The target is a GIY-YIG domain-containing protein from Planococcaceae, possibly a single domain of it.

Target sequence: MDKLEIVTWPFQDKILNKISNNELFLNYPVIYILNGSKEAYIGETVYFKKRMKSHVKNKDRKNLQYMHLIKHEKFNRSATFHLETKLINYF

Starting nanobody (VHH), numbered sequentially along the chain: EVQLQASGGGLVQPGGSLRLSCAASGITFPPNIMSWYRQAPGKQREVVATIILFILTIYQDSVEGRFTISRDMAKNTVYLQMNSLKPEDTAVYFCNAYVLGPFVLEYWGQGTQVTVSS

Here is the predicted structure of the unmutated complex.
Amino acid sequence: MDKLEIVTWPFQDKILNKISNNELFLNYPVIYILNGSKEAYIGETVYFKKRMKSHVKNKDRKNLQYMHLIKHEKFNRSATFHLETKLINYF
Amino acid sequence: EVQLQASGGGLVQPGGSLRLSCAASGITFPPNIMSWYRQAPGKQREVVATIILFILTIYQDSVEGRFTISRDMAKNTVYLQMNSLKPEDTAVYFCNAYVLGPFVLEYWGQGTQVTVSS
């Protein structure tokens, strides 16, 4: 089945310190979501762990509870893939 | 109980259009990711289009420019507008949703048949 892969962690500095640098981080862009109960932040990065470490220190991200890495080989290689990092409110 | 109800399939000639709909009900939290998949006879199910947080859309190369995924957050409904249909688009189309929290919760709708034939 040709399907999205999603990996989820609590959005906490101590969890980030435990994530391996090798097998979950790719040499090309991946999509991530940081979410809480009423807001979310969506972005794109080639350095997931480093990017999440920056976010966890940001006071504007204090209401976010989970981080999700979203991967798909075919979508991550598409030239039509465009994203600016955004904080959104939903609900 | 979360339920996804897909509709809008049918028989259409090459070059025609169809609009698929998938309504989500029983949701405590709106899905963060919704997708359309398709499965042709003898082939594996494949992702066609994905919408993330109603703002980021991603398409399989073979449908980009012809298909448009969109979402109505008030109705918890995802759509697939399919234009310039080709015989190779013939498949059963499935909607899929993820609710992302401490766990990844995945939901599938029943399929709707799309047939593109002369």

All structures and binding effects described here are computed, not measured.

The first candidate changes L to G at position 56, in the binder's CDR2, where the leucine rests against target I31, I42, F81 and L83. Predicted binding to the target drops. The glycine only grazes target H82, and the binder shifts, gaining some contacts and losing others. Removing a side chain from this hydrophobic patch probably costs an anchor, and the starting sequence remains the working design.

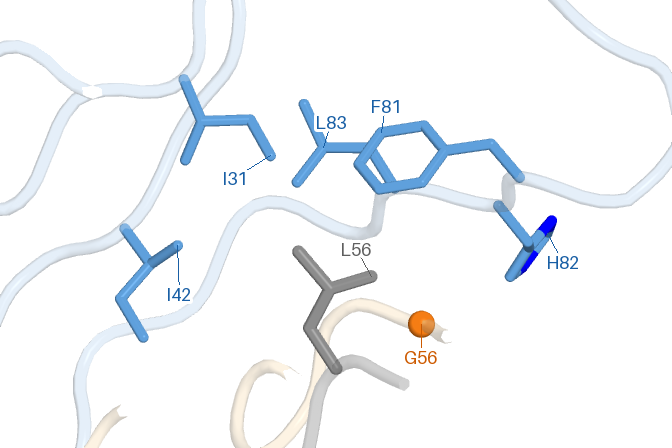
Close-up of L to G at position 56, with the old side chain in gray, the new residue in orange and target I31, I42, F81, H82 and L83 in blue. The close-ups each come from a single predicted structure, whose polar contacts are dashed; the discussion ignores those that don't recur across predictions.

The next candidate changes F to L at position 29, a CDR1 residue that lies against target F91. The variant is expected to keep about the affinity of the working design. The leucine finds no lasting partner, which suggests that the contact between the aromatic rings contributes little. The replacement is not kept.

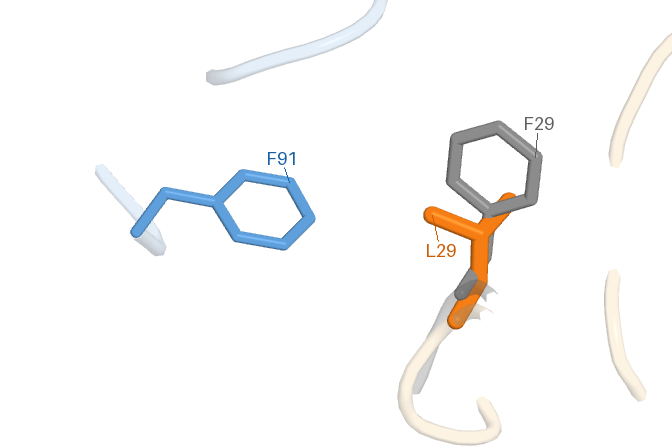
Close-up of F to L at position 29 with target F91.

One candidate combines T to L at position 50 in CDR2 with L to N at position 100 and G to T at position 101 in CDR3. Binder T50 brushes target L4 and F75, and binder G101 brushes target T8, Y66 and H68. Binder L100 packs against target I6 and H68 and hydrogen-bonds through its backbone to N35. For predicted binding, the combination is strongly detrimental. No reliable bound arrangement emerges, so the new contacts cannot be read. Lost leucine packing and crowding at the other positions are both plausible causes, and all three replacements are discarded.

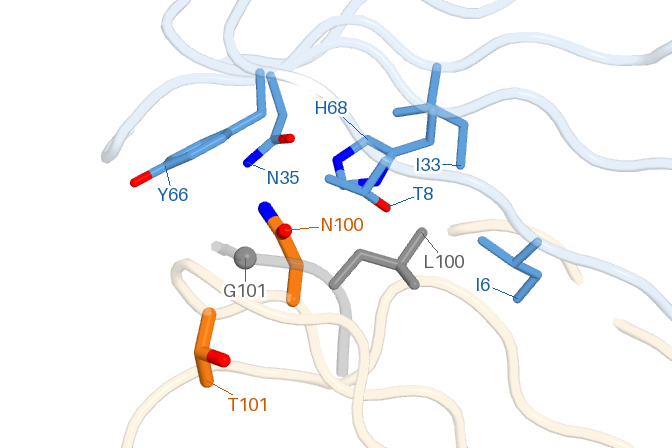
Close-up of L to N at position 100 and G to T at position 101 with target I6, T8, I33, N35, Y66 and H68.

Another candidate changes P to I at position 102, where the CDR3 proline sits against target Y66. In the prediction, this binder underperforms the working design. The isoleucine still meets Y66, but binder V104 loses target I6 and binder I58 loses target F81. The proline may hold the loop in a useful shape, and it is retained.

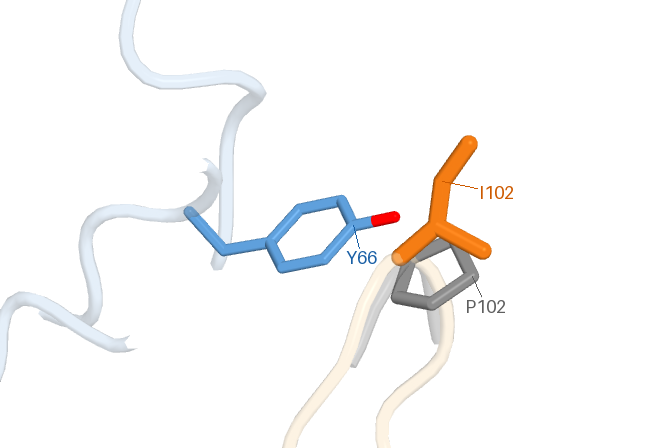
Close-up of P to I at position 102 with target Y66.

The following candidate changes N to E at position 32 in CDR1, where the asparagine only just reaches target N35 and Y90. The computed verdict is a gain. The glutamate hydrogen-bonds to both residues, probably because its longer side chain brings a good acceptor within reach of the amide and the hydroxyl. Packing also rearranges: binder F29 picks up target S37, and binder L56 trades target I42 and L83 for F75. This candidate becomes the working design.

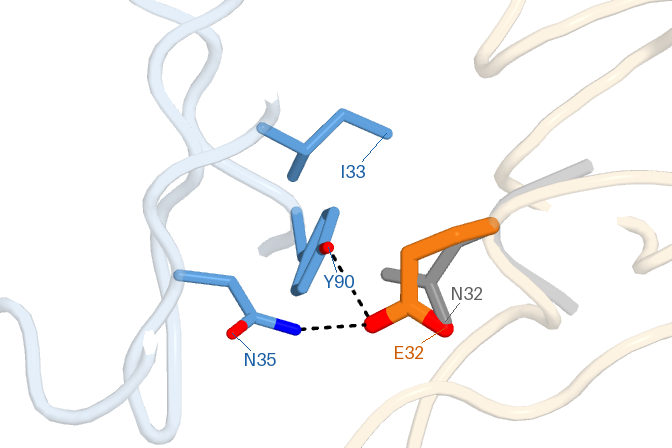
Close-up of N to E at position 32 with target I33, N35 and Y90.

The neighboring binder residue is changed next, I to M at position 33. In the working design, this isoleucine packs against target L4. Predicted binding drops sharply. The methionine touches target I6 and I70 as well as L4, while binder F29 loses target S37 and binder L56 returns to its earlier partners. The contacts alone do not explain so large a loss, although a long, flexible side chain may fit less well than a compact, branched one. The isoleucine stays.

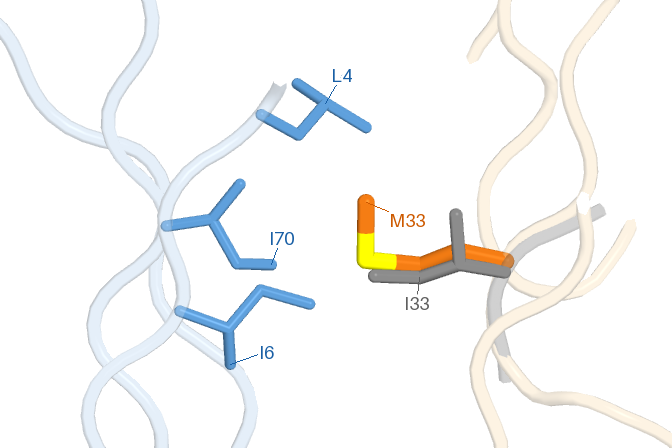
Close-up of I to M at position 33 with target L4, I6 and I70.

In CDR3, a candidate changes F to G at position 103, where the phenylalanine has no stable contact with the target. The variant is predicted to retain roughly the same affinity. The glycine makes no stable contact either, consistent with a position outside the interface. The working design is unchanged.

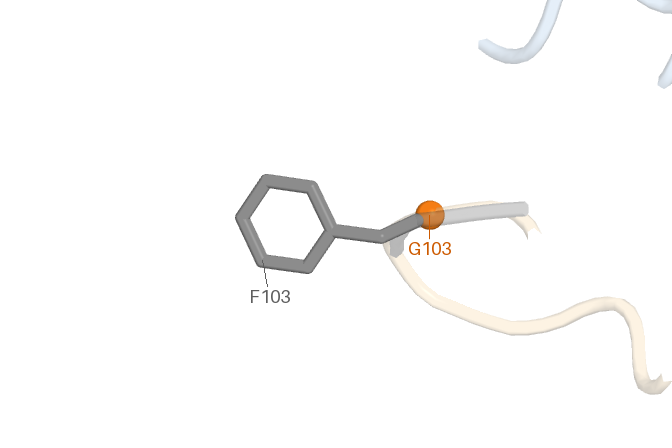
Close-up of F to G at position 103, with no target residue near enough to be drawn.

The next replacement is I to W at position 55, a CDR2 residue that leans on target K86. For modelled binding, it is detrimental. The tryptophan reaches target I42 and L83 in addition to K86, but binder L56 loses target F75 and binder Q60 loses target M1. The bulky ring probably disturbs the seating of the loop, and it is not adopted.

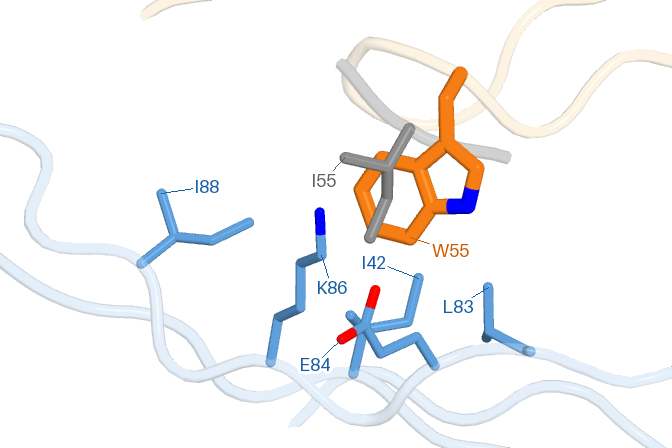
Close-up of I to W at position 55 with target I42, L83, E84, K86 and I88.

A combined candidate changes I to V at position 55 and I to L at position 58 in CDR2, and V to T at position 104 in CDR3. The original residues contact target K86 from position 55, target M1, H72, K74 and F75 from position 58, and target I6 from position 104. This binder is predicted to perform much like the working design. V55 reaches the same target residues as the tryptophan did, with far less bulk, and L58 keeps target H72 and F75. T104 only skims target I6 and T8, while binder Y98 gains a hydrogen bond to target K3. The effects may be individually small or may cancel, and none of the replacements is carried forward here.

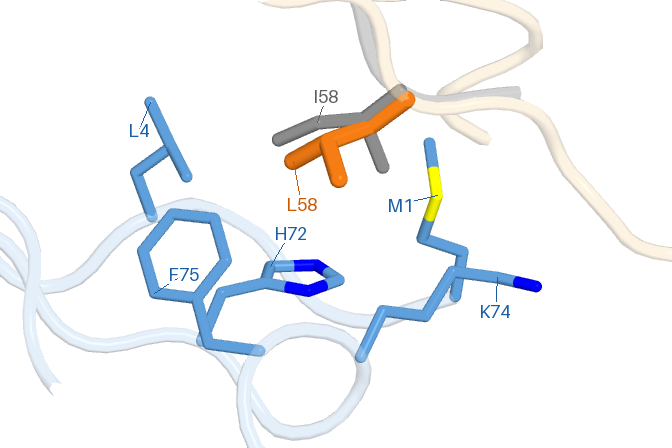
Close-up of I to L at position 58 with target M1, L4, H72, K74 and F75.

Another CDR2 candidate changes I to F at position 52, where the isoleucine rests on target I42. The predicted verdict is a loss. The phenylalanine extends to target I31 and I70 alongside I42, but binder L56 loses target F75, and binder V47 and I58 lose target M1. The ring suits the hydrophobic surface chemically, yet its size appears to displace neighboring contacts. The isoleucine is kept.

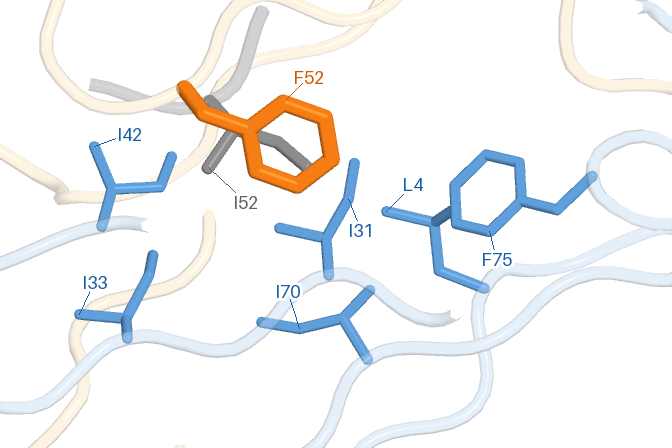
Close-up of I to F at position 52 with target L4, I31, I33, I42, I70 and F75.

In CDR1, a candidate changes T to S at position 28, which makes only glancing contact with target F91. Computed binding stays about level. The serine keeps that marginal contact, so the threonine's methyl group seems to matter little. The working design stands.

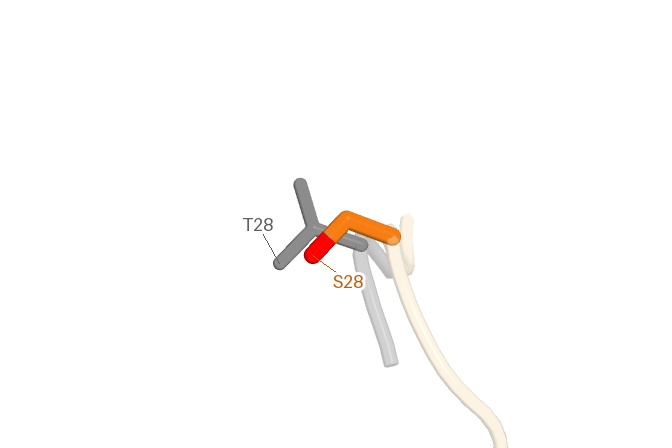
Close-up of T to S at position 28, with no target residue near enough to be drawn.

The next candidate changes I to H at position 58, where the isoleucine lies against target M1, H72, K74 and F75. The variant is expected to lose affinity for the target. The histidine keeps F75 and hydrogen-bonds to target S78, but gives up the other partners, and the backbone hydrogen bond from binder Y59 to target K74 disappears. The new polar bond apparently does not repay the loss of an aliphatic side chain here. The replacement is dropped.

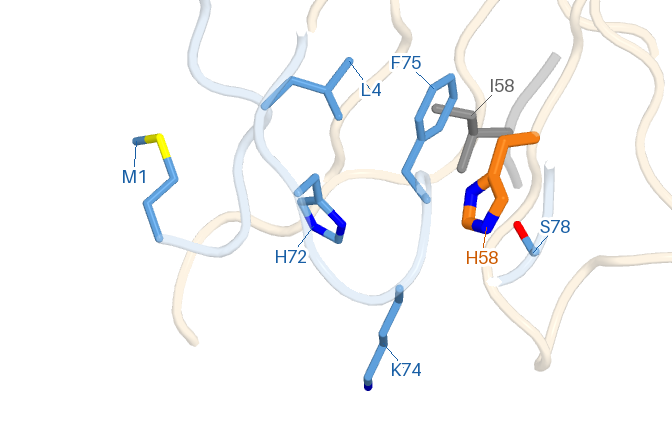
Close-up of I to H at position 58 with target M1, L4, H72, K74, F75 and S78.

A further candidate changes T to A at position 28, again the residue at the fringe of target F91. For predicted binding, the replacement is neutral. The alanine has no persistent target contact, and together with the serine result this suggests that neither the methyl nor the hydroxyl is needed. The working design keeps its threonine.

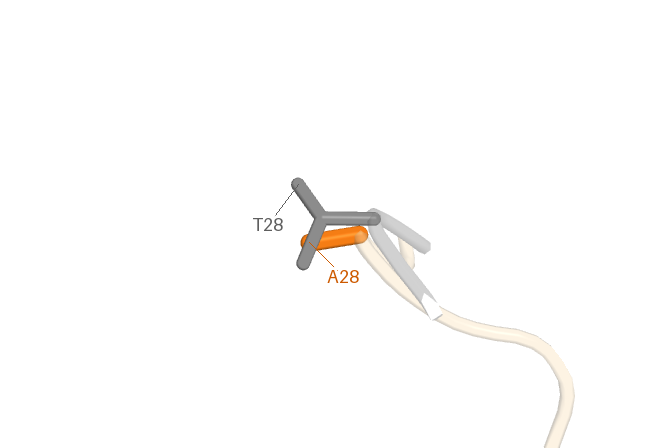
Close-up of T to A at position 28, with no target residue near enough to be drawn.

One candidate spans all three binding loops, with F to Q at position 29, Y to W at position 59 and G to I at position 101. Binder F29 packs against target S37 and F91, Y59 makes its backbone hydrogen bond to target K74, and G101 lightly contacts target T8, Y66 and H68. In the prediction, this binder falls far short of the working design. Q29 keeps F91, W59 loses the hydrogen bond, and I101 presses on target N35. The binder shifts, and its E32 no longer bonds to N35. Both candidates that enlarge G101 fare badly, hinting at limited room, but neither isolates that replacement. The set is discarded.

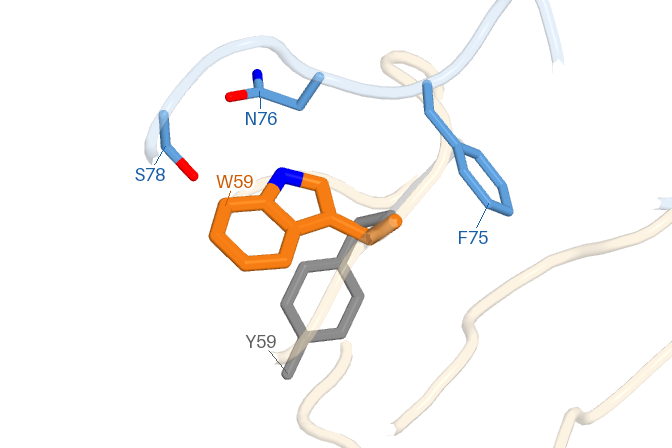
Close-up of Y to W at position 59, with the old binder laid onto the new pose and target F75, N76 and S78 drawn.

A candidate confined to CDR2 changes F to P at position 54, I to V at position 55 and I to L at position 58. Binder F54 rests on target I88, I55 on target K86, and I58 on target M1, H72, K74 and F75. The computed verdict is a gain. P54 keeps I88, V55 nestles among target I42, L83, K86 and I88, and L58 holds H72, K74 and F75. In CDR1, P30 adds packing against target F91 and E32 against target Y90. The proline may preorganize the loop, but the earlier candidate with V55 and L58 also carried T104, so the comparison cannot credit proline alone. All three replacements enter the working design.

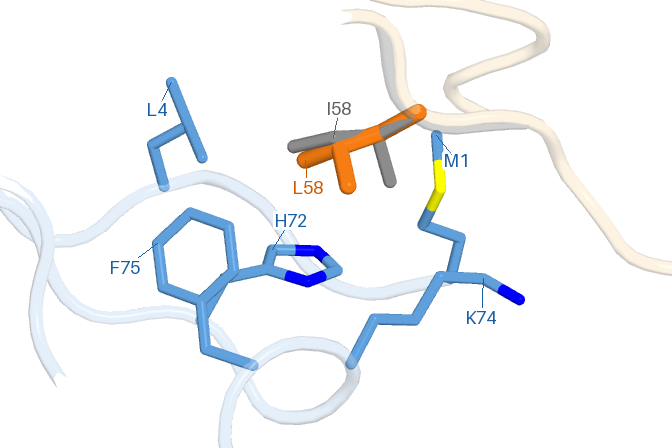
Close-up of I to L at position 58 with target M1, L4, H72, K74 and F75.

Another candidate changes T to P at position 57 in CDR2, with Y to K at position 98 and V to I at position 99 in CDR3. Of the original residues, only Y98 has a stable contact, against target I6. Predicted binding stays about level. K98 scarcely reaches I6, while P57 and I99 have no regular partner. Binder V55 loses target L83, K86 and I88, and binder E64 gains a salt bridge to target K74, which may offset the lost packing. These replacements are not kept.

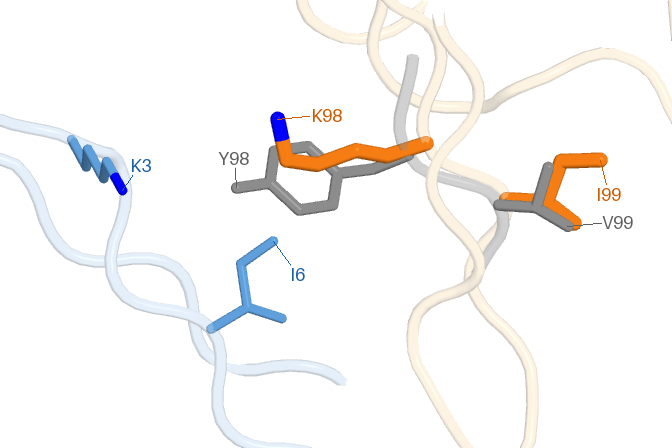
Close-up of Y to K at position 98 and V to I at position 99 with target K3 and I6.

The best design overall carries N to E at position 32, F to P at position 54, I to V at position 55 and I to L at position 58. It is predicted to bind far better than the starting nanobody, and its interface is modelled with confidence.

Final sequence: EVQLQASGGGLVQPGGSLRLSCAASGITFPPEIMSWYRQAPGKQREVVATIILPVLTLYQDSVEGRFTISRDMAKNTVYLQMNSLKPEDTAVYFCNAYVLGPFVLEYWGQGTQVTVSS

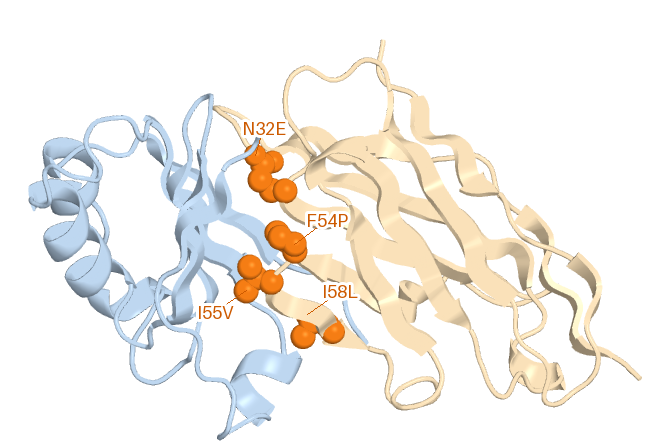
The whole final complex, with the target in pale blue, the binder in pale orange and the side chains that differ from the start as orange spheres.

Against this target, the predictions favor a CDR2 built from small to medium aliphatic side chains. Binder I52, L53, P54, V55 and L56 cover the hydrophobic surface around target I31, I33, I42, F81, L83 and I88, and binder L58 lies against target H72, K74 and F75. In CDR1, they favor isoleucine at position 33 against target L4, and a glutamate at position 32 that hydrogen-bonds to target N35 and Y90. In CDR3, they favor proline at position 102 against target Y66 and, less certainly, leucine at 100 against target I6 and H68 with glycine at 101. Binder D61 forms salt bridges with target K74 and R77, and binder E106 with target K3, although their contributions are untested.

Binder positions 28, 29 and 103 appear tolerant of the smaller residues tried alone. The predictions disfavor large aromatic rings at positions 52 and 55, glycine at 56, histidine at 58, methionine at 33 and isoleucine at 102. Several of these replacements reach additional target residues yet weaken predicted binding, so a close fit that preserves neighboring contacts appears to matter more than added bulk.